How do you grip a protein surface where greasy side chains lie beside acidic and polar ones? Burying the first kind is usually favorable, but covering the others strips away water that a binder has to replace with partners of its own. That is the problem posed by this largely helical site on a phosphopantetheine binding protein from the Terrabacteria group.

The target sequence is: MRDQTVVDVVFEEWRSALGAEHPAEDDDFFAAGGDSQLALQMVSRIERRLDIRFPLEVLFIEGTLGSVLNACEERVSA

The starting binder, a 114-residue nanobody, is: QVQLVESGGGLVQAGGSLRLSCAASGSVGIILFMGWYRQAPGKQRELVAAILATGTIHYADSVKGRFTLSRDNAKNTVYLQMNSLKPEDTAVYYCNVIALRRYWGQGTQVTVSS

Backbone model:
């Protein structure tokens, strides 16, 4: 079961960065038209809104919306 | 515009070694991520090894202790030293670079015979 606050923030920022209206968890950030500037801006906004330090390598290695959600949920726990 | 030049693949017997190289050229800028993925027939592409701009290196569990990634920053080049090769390592190996965008090499075949 996903944390709804994380879902709301991450989906909103993903949609804003990529212009995707209906993102799916297996969507890849760079394959969907993202670039490194958009990635860094999106991550910065997610970090501020969730008060976490996001592991940027997740986006580079895995790159999917689901992987971003998982990483954020792990970091929000405390 | 970024071009990736891969080399070093081929056919080798189990237990053998190969060294892959990938050089990024053109308007590369700052490289945030550089390394190797592989894809065997019928399987999903998986990370093998990569180095981040921070210098941190990630390895897949299946290759730790056998493969070593190194980088020559002056040449924007990474090398993958593959030792103790197994038939399970047979795949097309793709260089991958993230700078402004994500770039993929054309792939190089590595075949490990038993």
């Amino acid at each position: 079961m996903r944390d709804q606050t994380v879902v709301d923030v991450v989906f909103e920022e993903w949609r804003s960065a990529l212009g995707a209206e209906h993102p799916a968890e297996d969507d890849d950030f760079f394959a969907a038209g993202g670039d490194s500037q958009l990635a860094l801006q999106m991550v910065s906004r997610i970090e501020r809104r969730l008060d976490i330090r996001f592991p940027l390598e997740v986006l580079f290695i895995e790159g999917t919306l689901g992987s971003v959600l998982n990483a954020c949920e792990e970091r929000v726990s405390a | 515009q970024v071009q990736l030049v891969e080399s070093g693949g081929g056919l080798v017997q189990a237990g053998g070694s190969l060294r892959l190289s990938c050089a990024a050229s053109g308007s590369v800028g700052i490289i945030l991520f550089m390394g190797w993925y592989r894809q065997a027939p019928g399987k999903q592409r998986e990370l093998v090894a990569a180095i981040l701009a921070t210098g941190t290196i990630h390895y897949a569990d299946s290759v730790k202790g056998r493969f070593t990634l190194s980088r020559d920053n002056a040449k924007n080049t990474v090398y993958l030293q593959m030792n103790s090769l197994k038939p399970e390592d047979t795949a097309v190996y793709y260089c991958n670079v993230i700078a402004l965008r994500r770039y993929w090499g054309q792939g190089t075949q590595v075949t490990v015979s038993s």

All structures and changes in binding here are predicted, not measured. Numbering runs sequentially along each chain, with no antibody scheme. Mutations are always in the binder, and each design is compared with the best so far, the incumbent.

At the start, the binder's L32, F33, L47, L52 and H58 gather around target E57, F60 and I61, while its CDR3 loop reaches target F30, D35, S36 and F60.

## Glycine in CDR1

What does L to G at position 32 do to binding? It enhances predicted binding, and this design becomes the incumbent.

The leucine rests against target F60, whereas glycine makes a backbone hydrogen bond to target S36. Binder I98 and A99 also gain bonds to S36, and binder I30 meets target Q37. In exchange, binder Y37 loses its bonds to the target backbone, and L100 loosens from target D35. Removing the side chain probably lets the loops settle around S36.

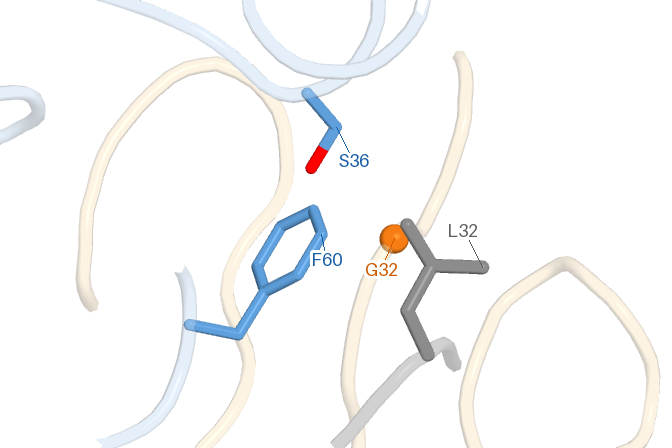
L to G at position 32 beside target S36 and F60, with the old side chain gray, the new residue orange and the target blue. These views use one predicted model apiece and draw its polar contacts as dashes; only those that persist from model to model count as bonds in the text.

## Arginine in CDR2

Does L to R at position 52 improve or worsen binding? It worsens it greatly in the prediction.

The leucine lies against target E57 and F60. Arginine might seem a natural partner for the glutamate, but the variant cannot be placed reliably on the target. Nonpolar cover for F60 may matter more than pairing charges.

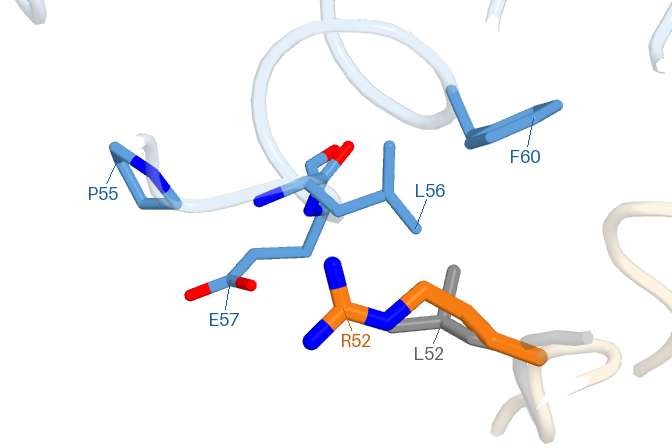
L to R at position 52, overlaid on the incumbent's pose near target L56, E57 and F60.

## Valine at position 30

Does I to V at position 30 make a stronger binder or a weaker one? Neither: predicted binding is about the same, and the incumbent stays.

Both side chains touch target Q37, so isoleucine's extra carbon appears to add little.

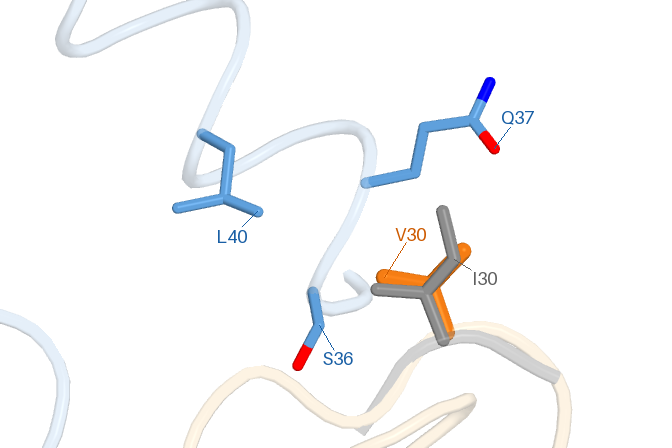
I to V at position 30, with target S36, Q37 and L40.

## Aspartate and alanine together

If we make G to D at position 32 and L to A at position 100, do we lose affinity? Yes, predicted affinity falls steeply.

In the incumbent, G32 bonds to target S36, while L100 only grazes target G34 and D35. The variant has no dependable bound structure. Crowding a charge against S36 is a plausible cause, though neither mutation is tested alone.

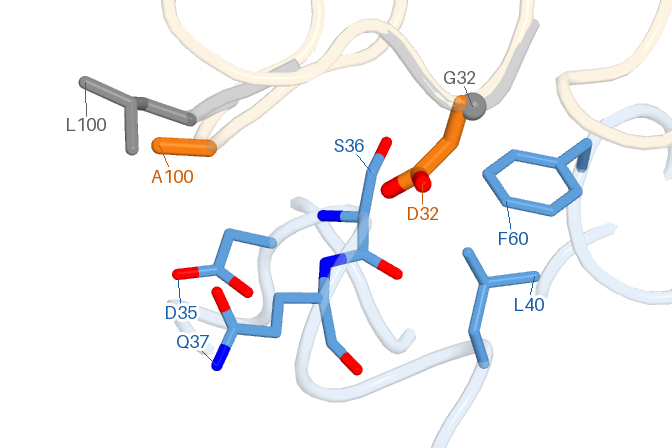
G to D at position 32 and L to A at position 100, overlaid on the incumbent's pose near target D35, S36 and F60.

## Serine at position 102

What follows from R to S at position 102? Predicted binding is reduced, so arginine stays.

The arginine donates a hydrogen bond to the backbone of target F60. Serine keeps no consistent contact with the target, presumably because it is too short to reach.

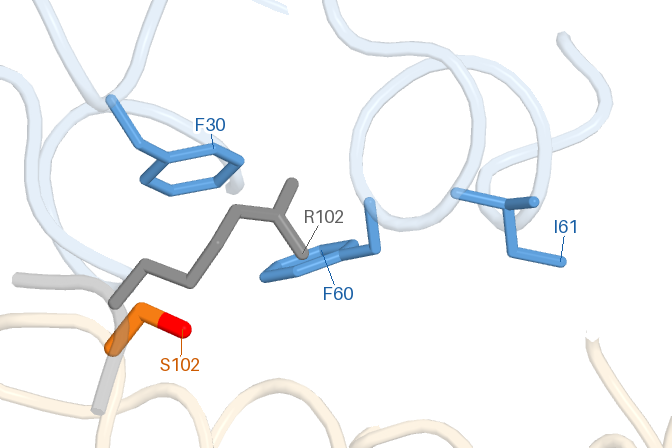
R to S at position 102, with target F30, F60 and I61.

## Valine in CDR3

Does I to V at position 98 help or hurt? It helps predicted binding, and the mutation is carried forward.

Like isoleucine, valine sits against target F30 and F60 and bonds through its backbone to S36. The differences lie elsewhere: binder R102 gains a salt bridge with target D28 and contact with F30, while binder H58 eases away from target I61. The smaller side chain may let CDR3 seat more closely.

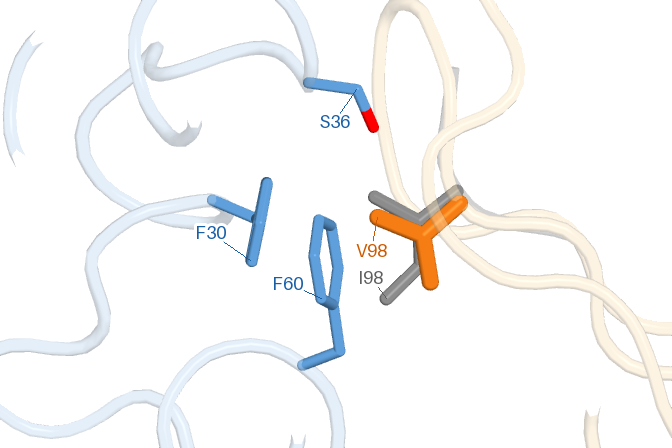
I to V at position 98, with target F30, S36 and F60.

## Two mutations in CDR2

Is a design with L to R at position 52 and H to I at position 58 stronger or weaker than the incumbent? It is predicted to be far weaker.

The histidine only brushes target E57 and I61, while the leucine covers E57 and F60. No trustworthy complex emerges. Given its earlier showing, the arginine could explain this alone, so we learn little about isoleucine.

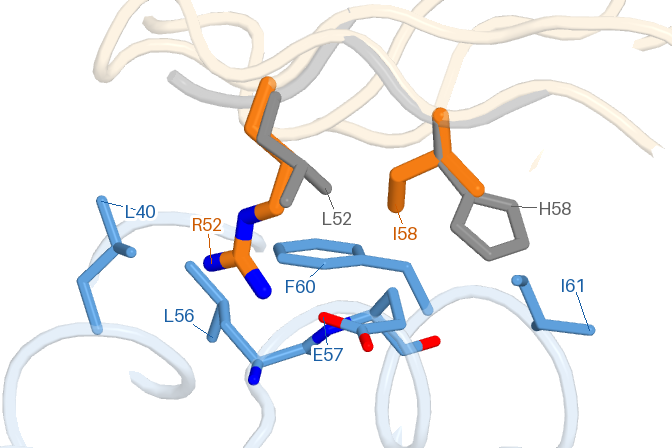
L to R at position 52 and H to I at position 58, overlaid on the incumbent's pose near target E57, F60 and I61.

## Position 52 on its own

With V98 in place, does L to R at position 52 alone cost affinity? Yes, computed affinity drops sharply.

The leucine's contacts with target E57 and F60 give way to an uncertain binding mode, even with the binder's H58 left intact.

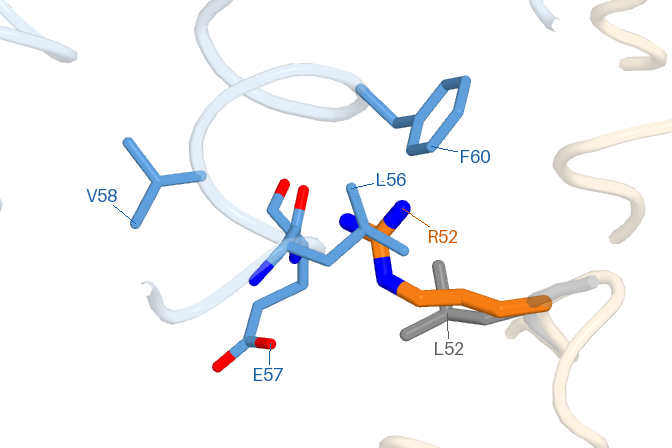
L to R at position 52, superimposed on the incumbent's pose beside target E57, V58 and F60.

## Neighbors in CDR1

What is the consequence of G to K at position 32 plus F to Y at position 33? Predicted binding is much reduced.

The incumbent's G32 bonds to target S36, and its F33 nestles against target F60 and I61. Lysine adds bulk and charge, and tyrosine brings a hydroxyl to a nonpolar patch. Either could be responsible, and the variant's placement is too uncertain to say which.

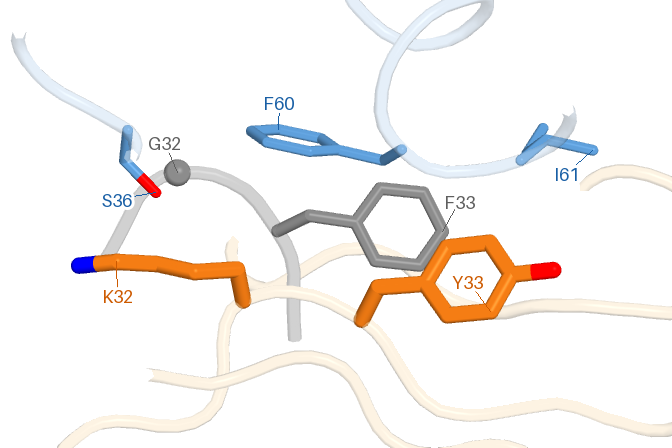
G to K at position 32 and F to Y at position 33, with target S36, F60 and I61.

## Asparagine at position 102

Can you tell whether R to N at position 102 improves or worsens binding? It is predicted to worsen it by a wide margin.

The arginine now pairs with target D28, leans on F30 and bonds to the F60 backbone. With asparagine, no convincing complex is found. A short, neutral amide can form hydrogen bonds, but probably cannot replace that reach and charge.

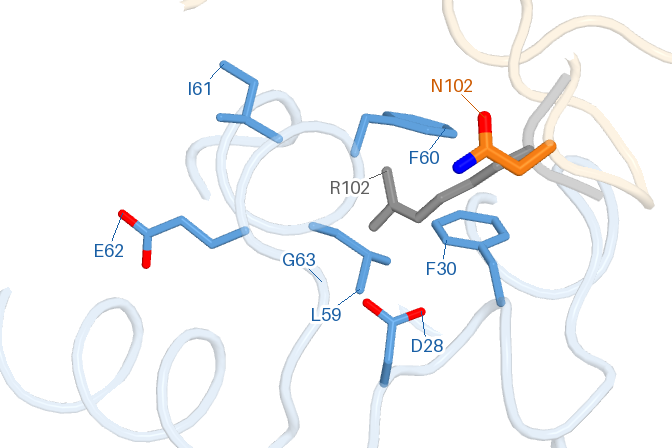
R to N at position 102, overlaid on the incumbent's pose near target D28, F30 and F60.

## Leucine and serine together

Do I to L at position 30 and A to S at position 99 give a stronger binder or a weaker one? A stronger one in the prediction, and both join the incumbent.

Binder L30 touches target Q37 as isoleucine does, and binder S99 keeps alanine's backbone hydrogen bonds to target S36. These unchanged contacts do not explain the gain, and neither mutation can take sole credit.

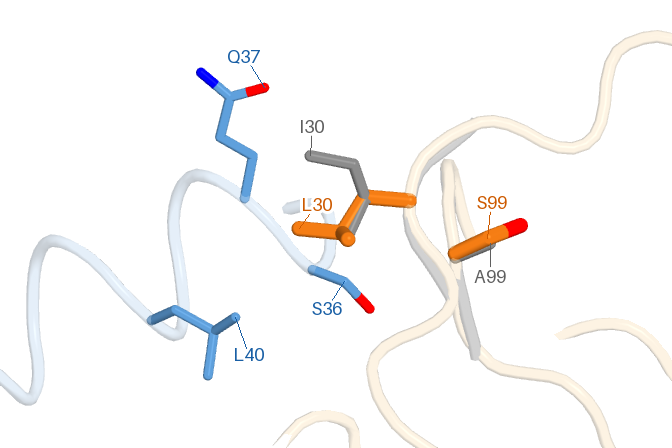
I to L at position 30 and A to S at position 99, with target S36, Q37 and L40.

## Position 52 in a new background

Do we lose affinity if this incumbent takes L to R at position 52? Yes, the predicted loss is large.

The leucine still meets target E57 and F60, and arginine again leaves the complex unresolved. The mutations in the other loops do not seem to compensate.

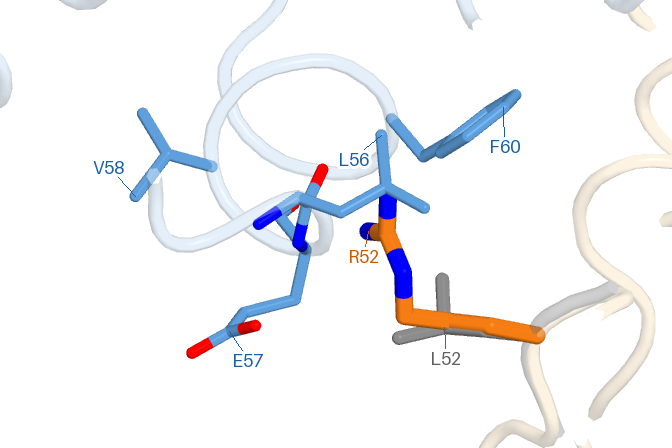
L to R at position 52, laid over the incumbent's pose with target L56, E57, V58 and F60.

## Tyrosine in CDR1

How does binding respond to G to Y at position 32? It is predicted to fall a long way.

Tyrosine contacts target S36, L40 and F60, and binder Y37 and L100 pick up interactions too. But the backbone bonds from binder positions 32 and 98 to target S36 disappear, as do the contacts of binder L30 with target Q37 and binder L52 with target F60. The ring seems to wedge the loops out of position, so new contacts need not mean a better fit.

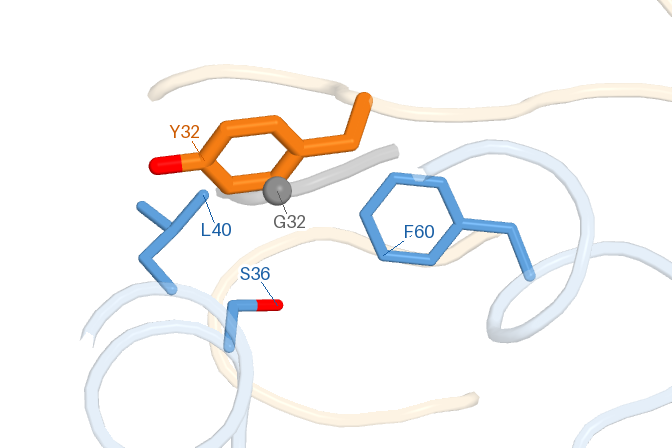
G to Y at position 32, with target S36, L40 and F60.

## Threonine in CDR3

Does S to T at position 99 improve binding or worsen it? It worsens modelled binding severely.

Threonine keeps the backbone bonds to target S36, and binder L30 and L100 gain contacts with target S36 and D35, respectively. However, binder R102 loses its salt bridge to target D28. The added methyl may shift the loop enough to break that pair.

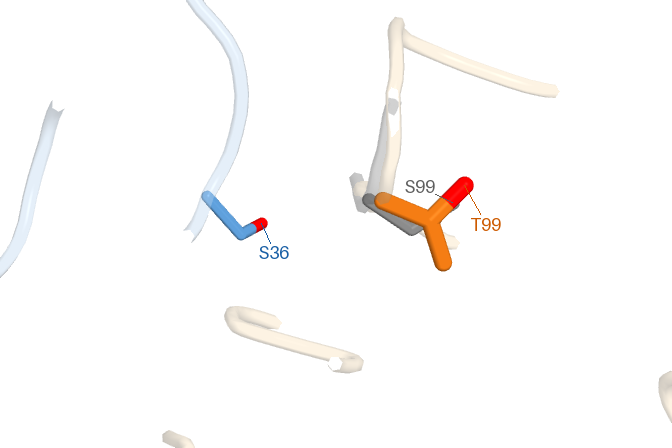
S to T at position 99, with target S36.

## Two mutations in CDR3

Is the binder stronger or weaker with S to A at position 99 and R to D at position 102? It is expected to be much weaker.

The incumbent's S99 bonds to target S36 and its R102 pairs with target D28, but the variant finds no reliable arrangement. Alanine is tolerated in earlier designs, so suspicion falls on aspartate, which could repel D28.

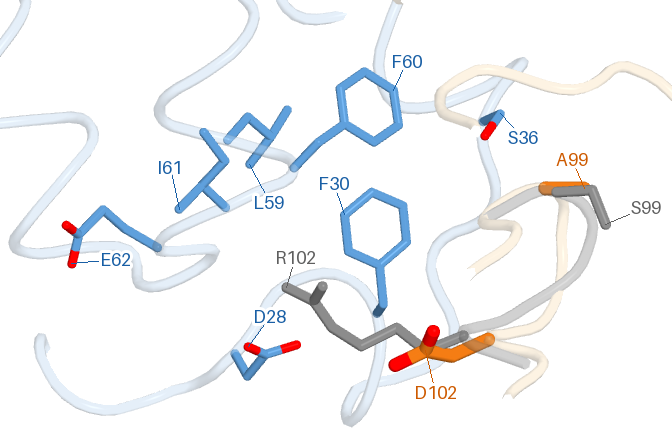
S to A at position 99 and R to D at position 102, overlaid on the incumbent's pose near target D28, F30, S36 and F60.

## Arginine and lysine together

If we make L to R at position 52 and R to K at position 102, does affinity suffer? Yes, predicted affinity drops heavily.

Both original residues touch target F60, and the variant's contacts cannot be assigned with confidence. Lysine keeps a positive charge for target D28, but arginine at position 52 is so damaging alone that we cannot judge lysine.

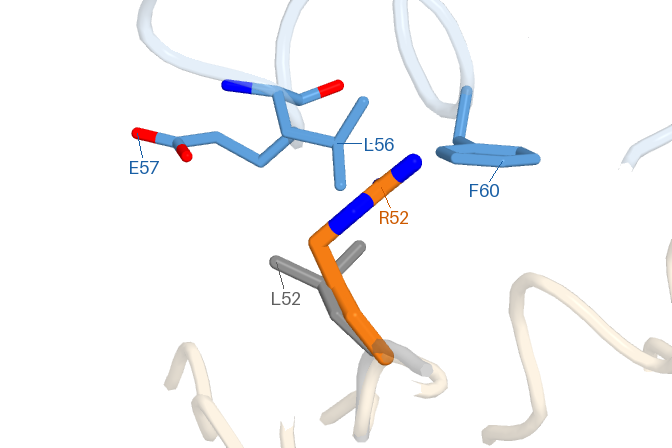
L to R at position 52 in the double mutant, overlaid on the incumbent's pose near target L56, E57 and F60.

## What this target wants

The best design carries L30, G32, V98 and S99, and is predicted to bind far better than the start, with a confidently modelled interface.

Its sequence is: QVQLVESGGGLVQAGGSLRLSCAASGSVGLIGFMGWYRQAPGKQRELVAAILATGTIHYADSVKGRFTLSRDNAKNTVYLQMNSLKPEDTAVYYCNVVSLRRYWGQGTQVTVSS

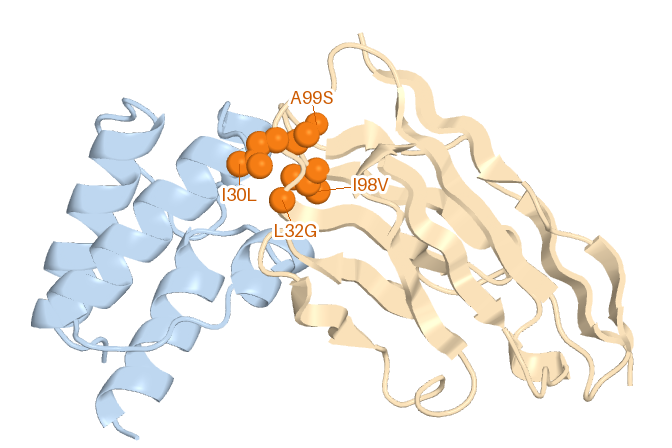
The whole final complex, with the target pale blue, the binder pale orange and side chains that differ from the start as orange spheres.

The predictions favor nonpolar cover for target F30, F60 and I61, supplied by binder F33, L47, L52 and V98. They also favor backbone hydrogen bonds to target S36 from compact residues: glycine at binder position 32, valine at 98 and serine or alanine at 99. Binder position 102 does best with arginine, which reaches target D28, F30 and the F60 backbone at once, while binder position 30 accepts several aliphatic side chains against target Q37.

They argue against bulk at binder position 32, threonine at 99, short side chains at 102 and arginine at 52, however inviting the target's nearby glutamate looks.